# Designing an antibody Fv against a Rhizobium helix-turn-helix protein

The target was a helix-turn-helix protein from Rhizobium sp. BK376.

Target sequence: MPPPPLLRAARAILGLTQIQLGEKSGVAHTTVRRLEQSVADVKPETAYKLVLAFSELGIEFARPAAGVGWRLSLRTDKR

Starting Fv, numbered sequentially along each chain: VH: EVQLVESGGGLVKPGGSLKLSCAASGFNMYFKLMSWVRQSPEKRLEWVAEVILILGLKYYPDTLTGRFTISRDNAKNTLYLEMTSLRSEDTAMYYCASFGTTKEYWGQGTLVTVSA VL: DIVMTQSPSSLAVSVGEKVTMSCRSSQSLLKEFFDIDSLAWFQQKPGQSPKMLIYWASSRASGVPDRFTGSGSGTDFTLTISSVQAEDLAVYYCKQSKSLTTFGGGTKLEIK

Structure prediction before any mutation:
């Protein structure tokens, strides 16, 4: 699960409300709110749905690896 | 019900220009990854433009850079492909598509023929 | 760009026969977060637009018959039709969506 600051940042990049993200992802907006406020245990299905919704809108998350923490990028980010 | 309807294809001479339209109904393309894909007479499928409208991100293959431009009319839920400096190799059926992970939608296509 | 290579370019079989076709990518199609391969298979019947058969390498799209099976991972993928029907006459394409969309060259399936 991406950490709360990255979830908030991703939603802000898209300009979506928590309700709109909930509608897009099929995750209840109250769950979106909780996940954006604190690290919480969620079913793998919930994490999957939320990250899939971001991926379909051009935002990709990558898990920590090789001494680098969680990352957020845009589709075909060529910095 | 989702529908994508392409229009604006036709016969054009080499060096000419053409603007294709894709009218969407049943969804808001602002929240979708939208693409133009062409199919040659040899049935090869080739991506020619991609847009993530909510992010304002537009992508083109290097081979077509500078000749094709994707744009949108926010008021009409309509995507456009402006093609310039057309060549015979651009002869193809042009499809508008919405690419999601588990659902994809394609229009019927509009034929572009570039011939002297 | 990720290059997609399909083989064979064409084949002909009789109704009821098993068909296997291959798609290979120049890079792994694994999406890190999902632990899934971003590979889809499409069917295009004569005179029609492409229709998705398989997504995530092995998941059947809604309404797709059980005879269509996707398999493989990483860079090597296979579409299998267990018992070909006359209506399966089409060109079959693989497509990657890990990065900017690219397609395989297609496999034309003919019915004898």
């Amino acid at each position: 699960m991406p950490p709360p600051p990255l979830l908030r940042a991703a939603r802000a990049i898209l300009g979506l409300t928590q309700i709109q993200l909930g509608e897009k992802s099929g995750v209840a907006h109250t769950t979106v709110r909780r996940l954006e406020q604190s690290v919480a245990d969620v079913k793998p299905e919930t994490a999957y749905k939320l990250v899939l919704a971001f991926s379909e809108l051009g935002i990709e998350f990558a898990r920590p690896a090789a001494g680098v923490g969680w990352r957020l990028s845009l589709r075909t980010d060529k910095r | 019900e989702v529908q994508l309807v392409e229009s604006g294809g036709g016969l054009v001479k080499p060096g000419g220009s053409l603007k294709l339209s894709c009218a969407a109904s049943g969804f808001n393309m602002y929240f979708k990854l939208m693409s133009w894909v062409r199919q040659s007479p040899e049935k090869r499928l080739e991506w020619v433009a991609e847009v993530i409208l909510i992010l304002g991100l537009k992508y083109y293959p290097d081979t077509l850079t500078g000749r094709f431009t994707i744009s949108r009319d926010n008021a009409k839920n309509t995507l456009y492909l402006e093609m310039t400096s057309l060549r015979s190799e651009d002869t193809a059926m042009y499809y508008c598509a919405s690419f999601g992970t588990t659902k994809e939608y394609w229009g019927q296509g509009t034929l572009v023929t570039v011939s002297a | 760009d990720i290059v997609m290579t399909q083989s064979p370019s064409s084949l002909a079989v009789s109704v009821g026969e098993k068909v296997t076709m291959s798609c290979r990518s120049s890079q792994s199609l694994l999406k890190e977060f999902f632990d899934i391969d971003s590979l889809a298979w499409f069917q295009q019947k004569p005179g029609q637009s492409p229709k998705m058969l398989i997504y995530w390498a092995s998941s059947r799209a809604s309404g797709v018959p059980d005879r269509f099976t996707g398999s493989g991972s990483g860079t090597d993928f296979t579409l299998t039709i267990s018992s070909v029907q006359a209506e399966d006459l089409a060109v079959y394409y693989c497509k990657q969506s890990k990065s900017l969309t690219t397609f395989g060259g297609g496999t034309k399936l003919e019915i004898k």

Every structure and binding outcome here was predicted from a model, not measured.

## Round 1

We begin with heavy-chain I54→E and L57→F, plus light-chain K31→F and W56→L. On the heavy chain, I54 had rested against target L14 and L16, and L57 against target L74. On the light chain, K31 had hydrogen-bonded to target S55 and formed a salt bridge with E60, while W56 met target L52.

The predicted effect was strongly negative, and no reliable pose emerged. Putting a charge against leucines and removing a salt bridge were both plausible costs.

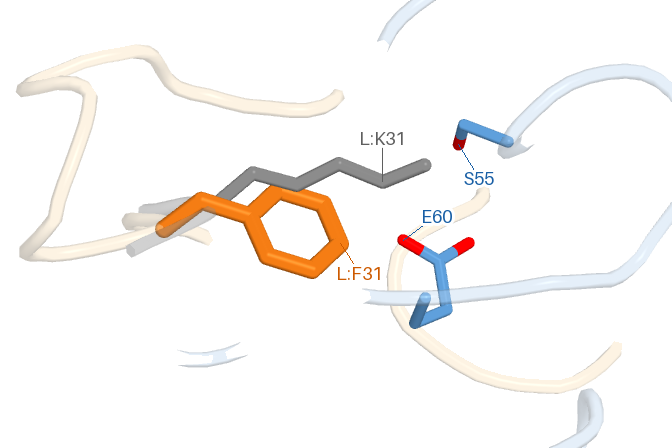
Light-chain K31→F is overlaid on the earlier pose near target S55 and E60, with the old side chain gray, the new one orange and target residues blue. Each close-up shows one of several predicted models, with close polar atoms joined by dashes; the text goes by what most predictions agree on, which may be fewer bonds.

## Round 2

Next came heavy-chain L55→F, L57→R, Y59→R and T101→K. L55 had touched target L14 and G58, and L57 target L74. Y59 had bonded to the target's R75 backbone and leaned on T76, while T101 contacted target L52 and hydrogen-bonded to E56.

The calculation heavily disfavored this set. The complex could not be placed with confidence, perhaps because new positive charges crowded the region around target R75.

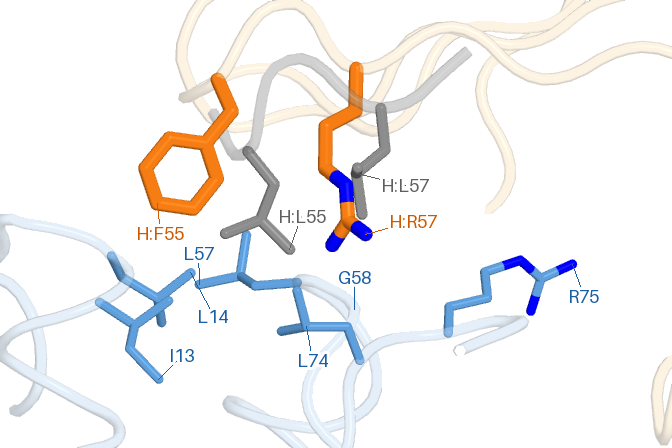
Heavy-chain L55→F and L57→R are overlaid on the earlier pose near target L14, G58, L74 and R75.

## Round 3

Heavy-chain L55→I, at the contact with target L14 and G58, accompanied light-chain E32→V, S99→Q and L100→Y. E32 had no lasting partner, S99 had bonded through its backbone to target R75, and L100 grazed target R75 and T76.

This was a large predicted loss. With no dependable pose to inspect, the cause stayed unclear.

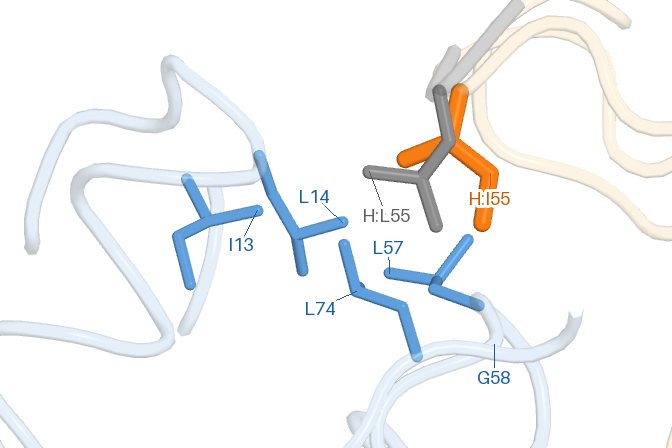
Heavy-chain L55→I is shown with target L14, L57 and G58.

## Round 4

Now consider heavy-chain I54→M with light-chain F34→E. I54 had lain against target L14 and L16, and F34 across target Y48, V51, L52 and S55.

The pair was strongly disfavored by the calculation, and the binding pose became uncertain. Burying a carboxylate against a mostly nonpolar helix face is costly, which made E34 the likelier cause.

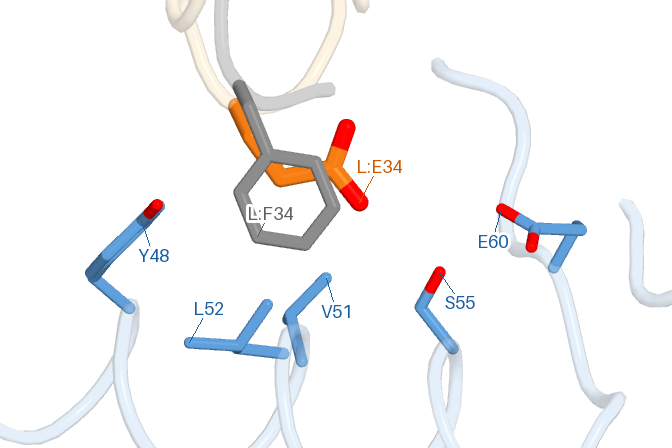
Light-chain F34→E is shown with target Y48, V51, L52 and S55.

## Round 5

This round combined heavy-chain E50→D and light-chain F33→R. E50 had formed a salt bridge with target R75. F33 had nestled among target P2, V51, R63 and W70, its backbone bonded to R63.

A steep predicted loss followed, without a trustworthy pose. Aspartate keeps the charge but may have been too short, and the new arginine may have been repelled by target R63.

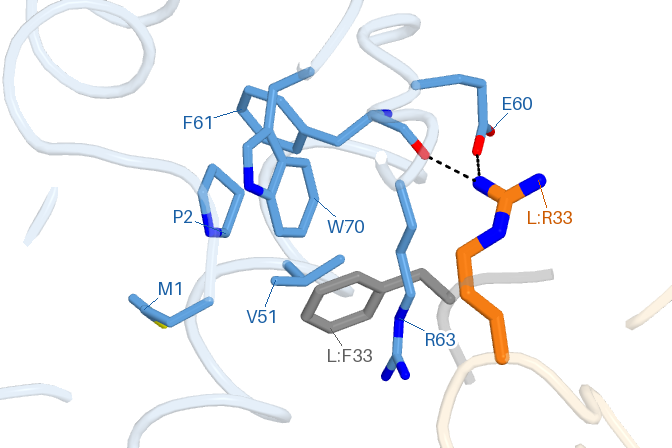
Light-chain F33→R is shown with target P2, V51, R63 and W70.

## Round 6

Heavy-chain L55→F and T101→N were paired with light-chain L100→I and T101→S. The heavy-chain residues had contacted target L14 and G58, and L52 and E56, respectively. Both light-chain residues had only brushed the target around R75.

The predicted effect was sharply negative, and the model found no convincing arrangement. The heavy-chain mutations disturbed more substantial contacts, so they were the more natural suspects.

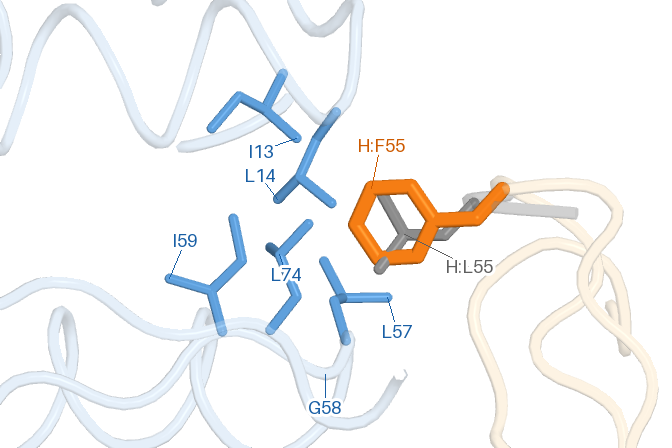
Heavy-chain L55→F is shown with target L14, G58 and L74.

## Round 7

Here the mutations were heavy-chain F31→N and I52→M, with light-chain K31→L and F33→Y. F31 had covered target L16, and I52 had met target L57 and R75. K31 had supplied the bonds to target S55 and E60, while F33 sat beside target V51, R63 and W70.

The calculation strongly disfavored the combination and gave no secure pose. Leucine cannot reproduce lysine's polar bonds, which may have contributed.

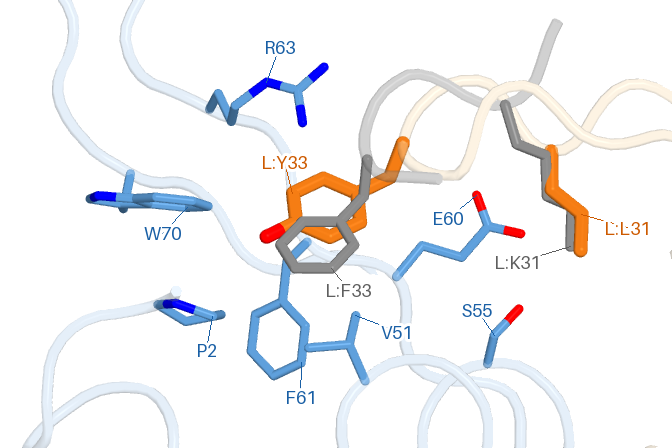
Light-chain F33→Y and K31→L are shown with target V51, S55, E60, R63 and W70.

## Round 8

Heavy-chain L55→I returned, this time with light-chain L100→Q. L55 had touched target L14 and G58, while L100 skimmed target R75 and T76.

The predicted effect was neutral, so the starting Fv remained the working design. I55 kept the contact with target L14, and Q100 reached target D77. Notice what this suggests about round 3: isoleucine alone probably did not explain that loss.

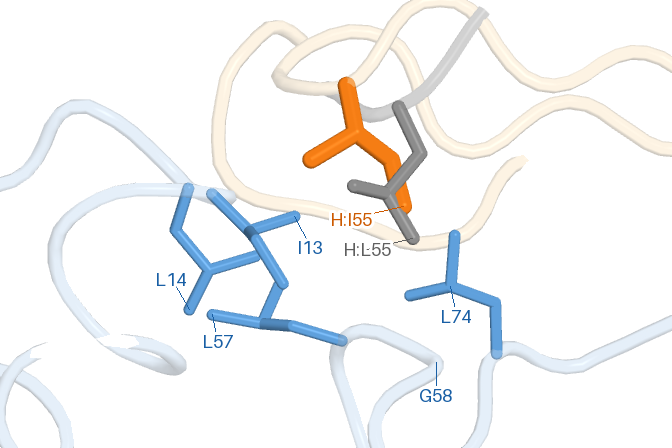
Heavy-chain L55→I is shown beside target L14, G58 and L74.

## Round 9

We turn to heavy-chain L33→G and L55→H. L33 had made only glancing contact with target E56 and R75, whereas L55 rested on target L14 and G58.

The result was a large predicted loss, with the pose unresolved. Glycine might have loosened the first heavy-chain loop, or the histidine ring might have fitted poorly beside target L14.

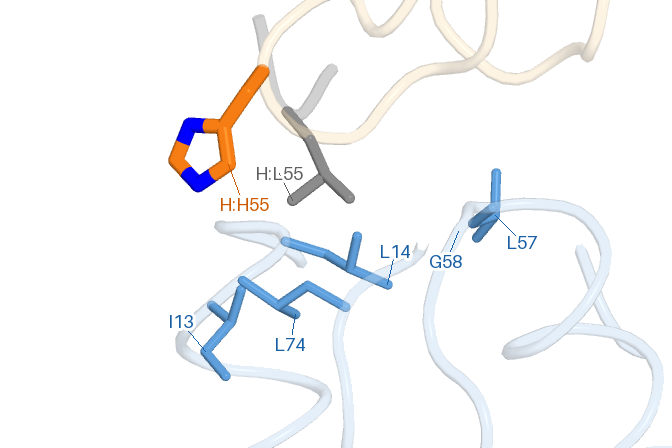
Heavy-chain L55→H is shown with target L14, G58 and L74.

## Round 10

Heavy-chain F31→E, E50→W and I54→F came with light-chain K31→S. F31 and I54 had shared target L16, and I54 also met L14. E50 and K31 had formed salt bridges with target R75 and E60, respectively.

The predicted effect was severely negative. No credible pose was found, plausibly because neither salt bridge could survive these mutations.

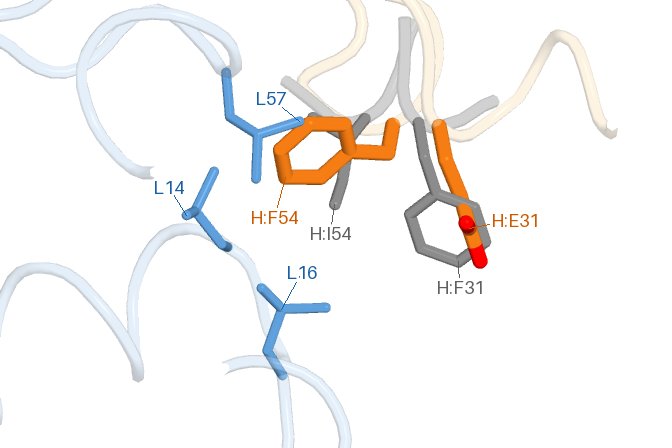
Heavy-chain I54→F and F31→E are overlaid on the earlier pose near target L14, L16 and L57.

## Round 11

The next set was heavy-chain E50→F, I54→G and L55→E, plus light-chain F33→P. E50 had paired with target R75, I54 and L55 had both touched target L14, and F33 had lain against target V51, R63 and W70.

These were heavily disfavored by the calculation, leaving no reliable complex. Losing a charge pair and several nonpolar contacts together was probably too much. Proline also lacks the backbone NH that other residues can donate.

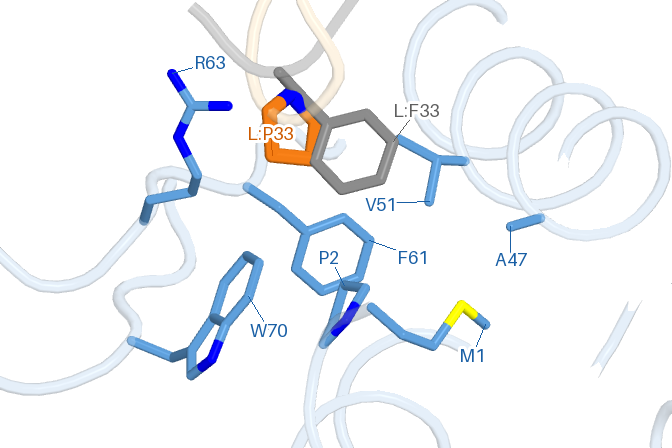
Light-chain F33→P is shown with target P2, V51, R63 and W70.

## Round 12

This round made heavy-chain F31→I, K32→Q, L33→I and L55→R. F31 had rested on target L16, and K32 had sat near the like charge of target K24. L33 had grazed target E56 and R75, while L55 met target L14 and G58.

Here was a predicted gain, and the variant became the working design. The I31 backbone and Q32 both hydrogen-bonded to target K24, and I33 settled against target E56. R55 lay along target L14 and L74, bonding to the backbones of G58 and R75. Some contacts disappeared, including the light-chain K31 salt bridge.

Replacing repulsion with a hydrogen bond probably helped, as might arginine's long stem and polar tip, but no mutation was tested alone.

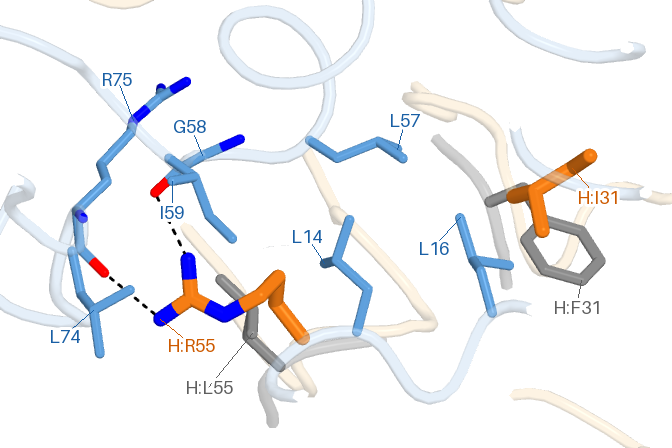
Heavy-chain L55→R and F31→I are shown with target L14, L16, G58, L74 and R75.

## Round 13

On that new background came heavy-chain L57→Y and Y59→V. Both old residues had contacted target T76 and D77. L57 also touched target R75, and Y59 bonded to the target's T76 backbone.

The calculation disfavored the pair. The pose shifted, neither new residue held a steady contact, and heavy-chain R55 left target L14. Valine may have been too short to hold the target's C-terminal loop, though the new tyrosine could also have interfered.

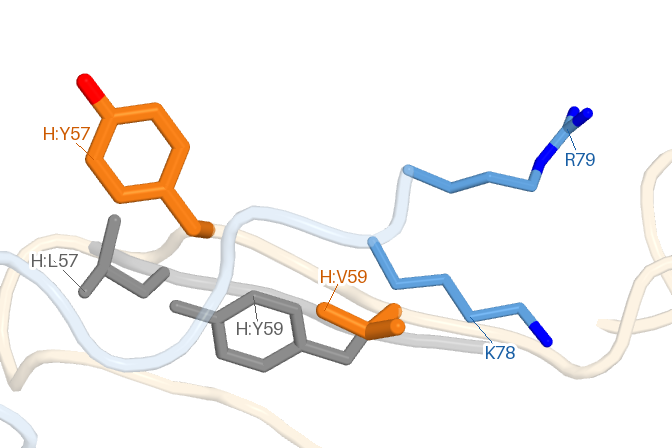
Heavy-chain Y59→V and L57→Y are shown near target K78 and R79, with the old binder overlaid on the new pose.

## Round 14

Heavy-chain F99→L was combined with light-chain F33→Y. F99 had no persistent target contact. F33 had packed against target V51, F61, R63 and W70, with a backbone bond to R63.

The predicted effect was positive, and both mutations entered the working design. Y33 kept the same partners, and L99 still had none. Elsewhere, heavy-chain I31 gained target Q20 and E23 and the light-chain K31 salt bridge returned, while heavy-chain I54 and L57 lost some packing.

The mutated residues' own contacts did not explain the gain, so an indirect adjustment of the loops seemed possible. Tyrosine had also appeared in round 7, so that loss probably depended on its companions.

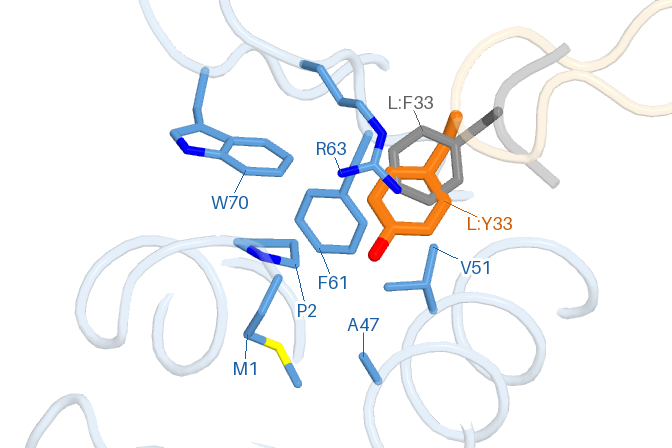
Light-chain F33→Y is shown with target V51, F61, R63 and W70.

## Round 15

Next were heavy-chain I31→L, I54→V and Y59→K, with light-chain F34→I. I31 had contacted target Q20, E23 and K24, and I54 target L16. Y59 had lain along target R75, T76 and K78, and F34 across target Y48, V51, L52 and S55.

This brought a large predicted loss. L31 kept only a backbone bond to target K24, V54 moved to target L57, and I34 lost target S55. K59 sat near target R75, like charge against like. That repulsion and the thinner packing probably added up, along with the loss of hydrogen bonds from heavy-chain Q32 and light-chain W56.

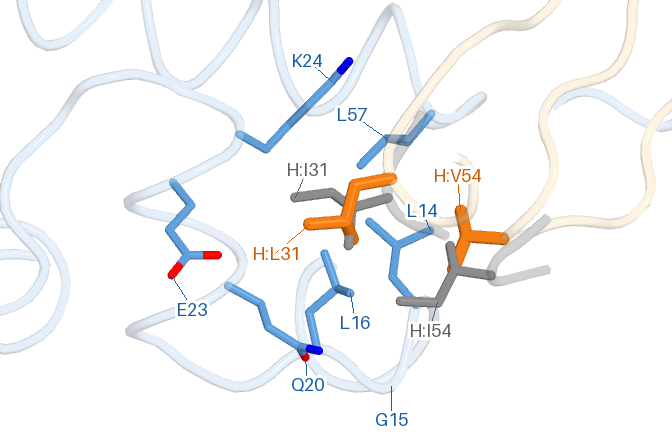
Heavy-chain I31→L and I54→V are shown with target L16, Q20, E23, K24 and L57.

## Round 16

Heavy-chain R55→G and T101→I joined light-chain S99→W and L100→S. R55 had touched target L14 and L74 and bonded to the R75 backbone. T101 had met target L52, with a backbone bond to E56. S99 and L100 had only skimmed the target near R75.

The calculation neither favored nor disfavored the set, and it was not kept. G55 lost its hold, but I101 preserved the backbone bond and added packing on target E56. W99 lay against target R75 and R79, and S100 hydrogen-bonded to R79. These additions may have offset the missing arginine.

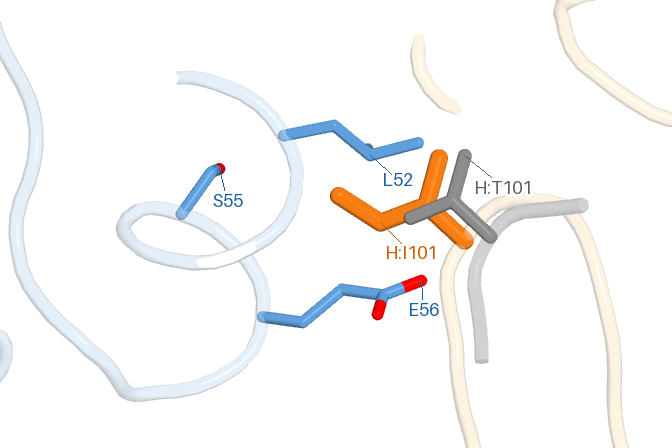
Heavy-chain T101→I is shown with target L52, S55 and E56.

## Round 17

Now take heavy-chain I33→L, I52→L, L57→M and G100→A. I52 had packed against target L57. The others had been peripheral, with I33 near target E56 and R75, L57 near target R75 and D77, and G100 near target E56.

The predicted effect was negative. L52 added target L14, but the other new residues made only faint contacts. Heavy-chain R55 lost target L74 and its bond to R75, and heavy-chain Y59 stopped packing on R75. Modest shape changes may have displaced those neighbors.

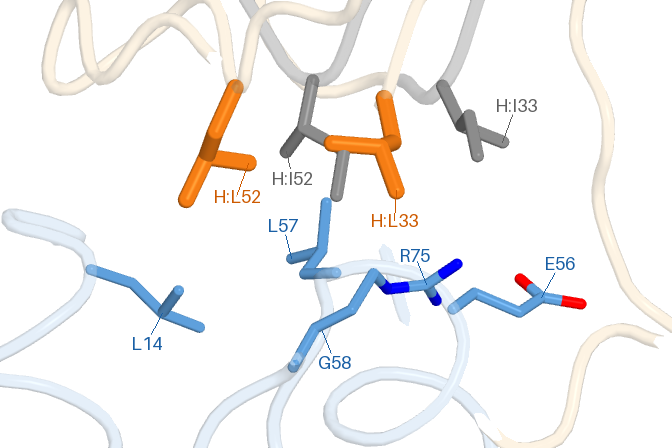
Heavy-chain I52→L and I33→L are shown with target L14, E56, L57 and R75.

## Round 18

Heavy-chain I33→M, I52→V and Y59→Q came with light-chain L100→V. I33 and L100 had both brushed target R75, and I52 had rested on target L57. Y59 had lined target R75, T76 and K78, bonding to the T76 backbone.

There was no clear predicted change, and the working design stood. M33 reached target L57 and R75, perhaps compensating for V52, which scarcely touched L57. Q59 retained packing on target T76, V100 stayed peripheral, and heavy-chain R55 lost its hold on target L74 and R75.

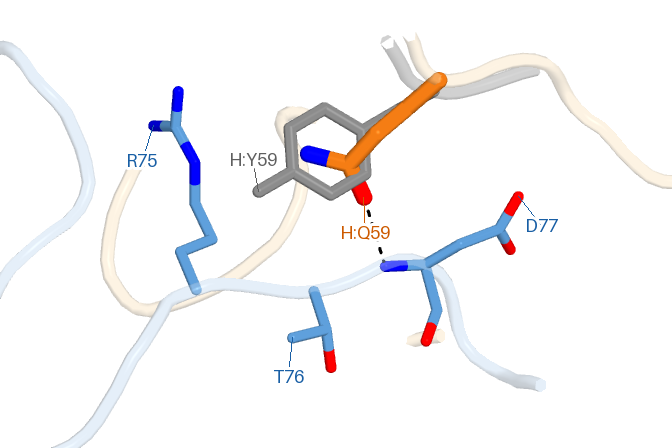
Heavy-chain Y59→Q is shown near target R75, T76 and D77, with the old binder overlaid on the new pose.

## What the predictions favored

The best design came from round 14, carrying heavy-chain F31→I, K32→Q, L33→I, L55→R and F99→L, plus light-chain F33→Y. Its predicted gain over the start was large, although the modeled interface was only moderately confident.

Final sequence: VH: EVQLVESGGGLVKPGGSLKLSCAASGFNMYIQIMSWVRQSPEKRLEWVAEVILIRGLKYYPDTLTGRFTISRDNAKNTLYLEMTSLRSEDTAMYYCASLGTTKEYWGQGTLVTVSA VL: DIVMTQSPSSLAVSVGEKVTMSCRSSQSLLKEYFDIDSLAWFQQKPGQSPKMLIYWASSRASGVPDRFTGSGSGTDFTLTISSVQAEDLAVYYCKQSKSLTTFGGGTKLEIK

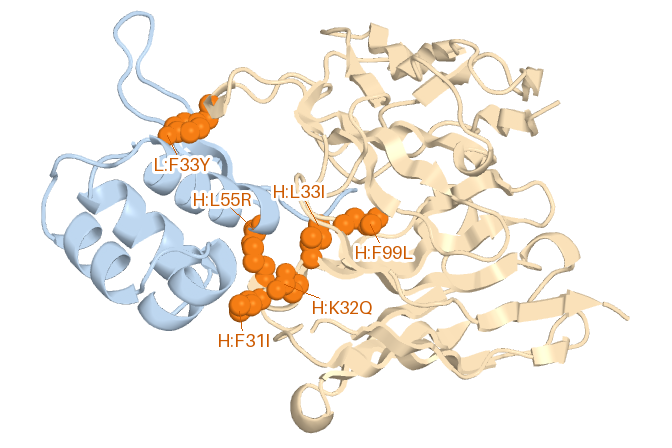
The whole final complex is shown with the target pale blue, the binder pale orange and side chains that differ from the start as orange spheres.

So what did this target want? The predictions favored aromatic light-chain residues: Y33 against target V51, F61, R63 and W70, F34 across Y48, V51 and L52, and W56 on Y48. Nonpolar heavy-chain I52 and I54 covered target L57 and L16, while heavy-chain T101 met target L52 and bonded through its backbone to E56.

Around that packing, they favored complementary charges, with heavy-chain E50 facing target R75, light-chain K31 facing E60, and light-chain D1 facing K78. Neutral, polar heavy-chain Q32 suited target K24, with I31 packed alongside. Heavy-chain R55 and Y59 combined packing with bonds to the backbone of the target's C-terminal loop, though each could be replaced when other mutations came with it.

The choices to avoid were positive charge at heavy-chain 59, loss of the aromatic rings at light-chain 33 and 34, and replacement of heavy-chain E50, heavy-chain I54 or light-chain K31. All appeared only in disfavored variants, but always alongside other mutations, so each warning remains an inference.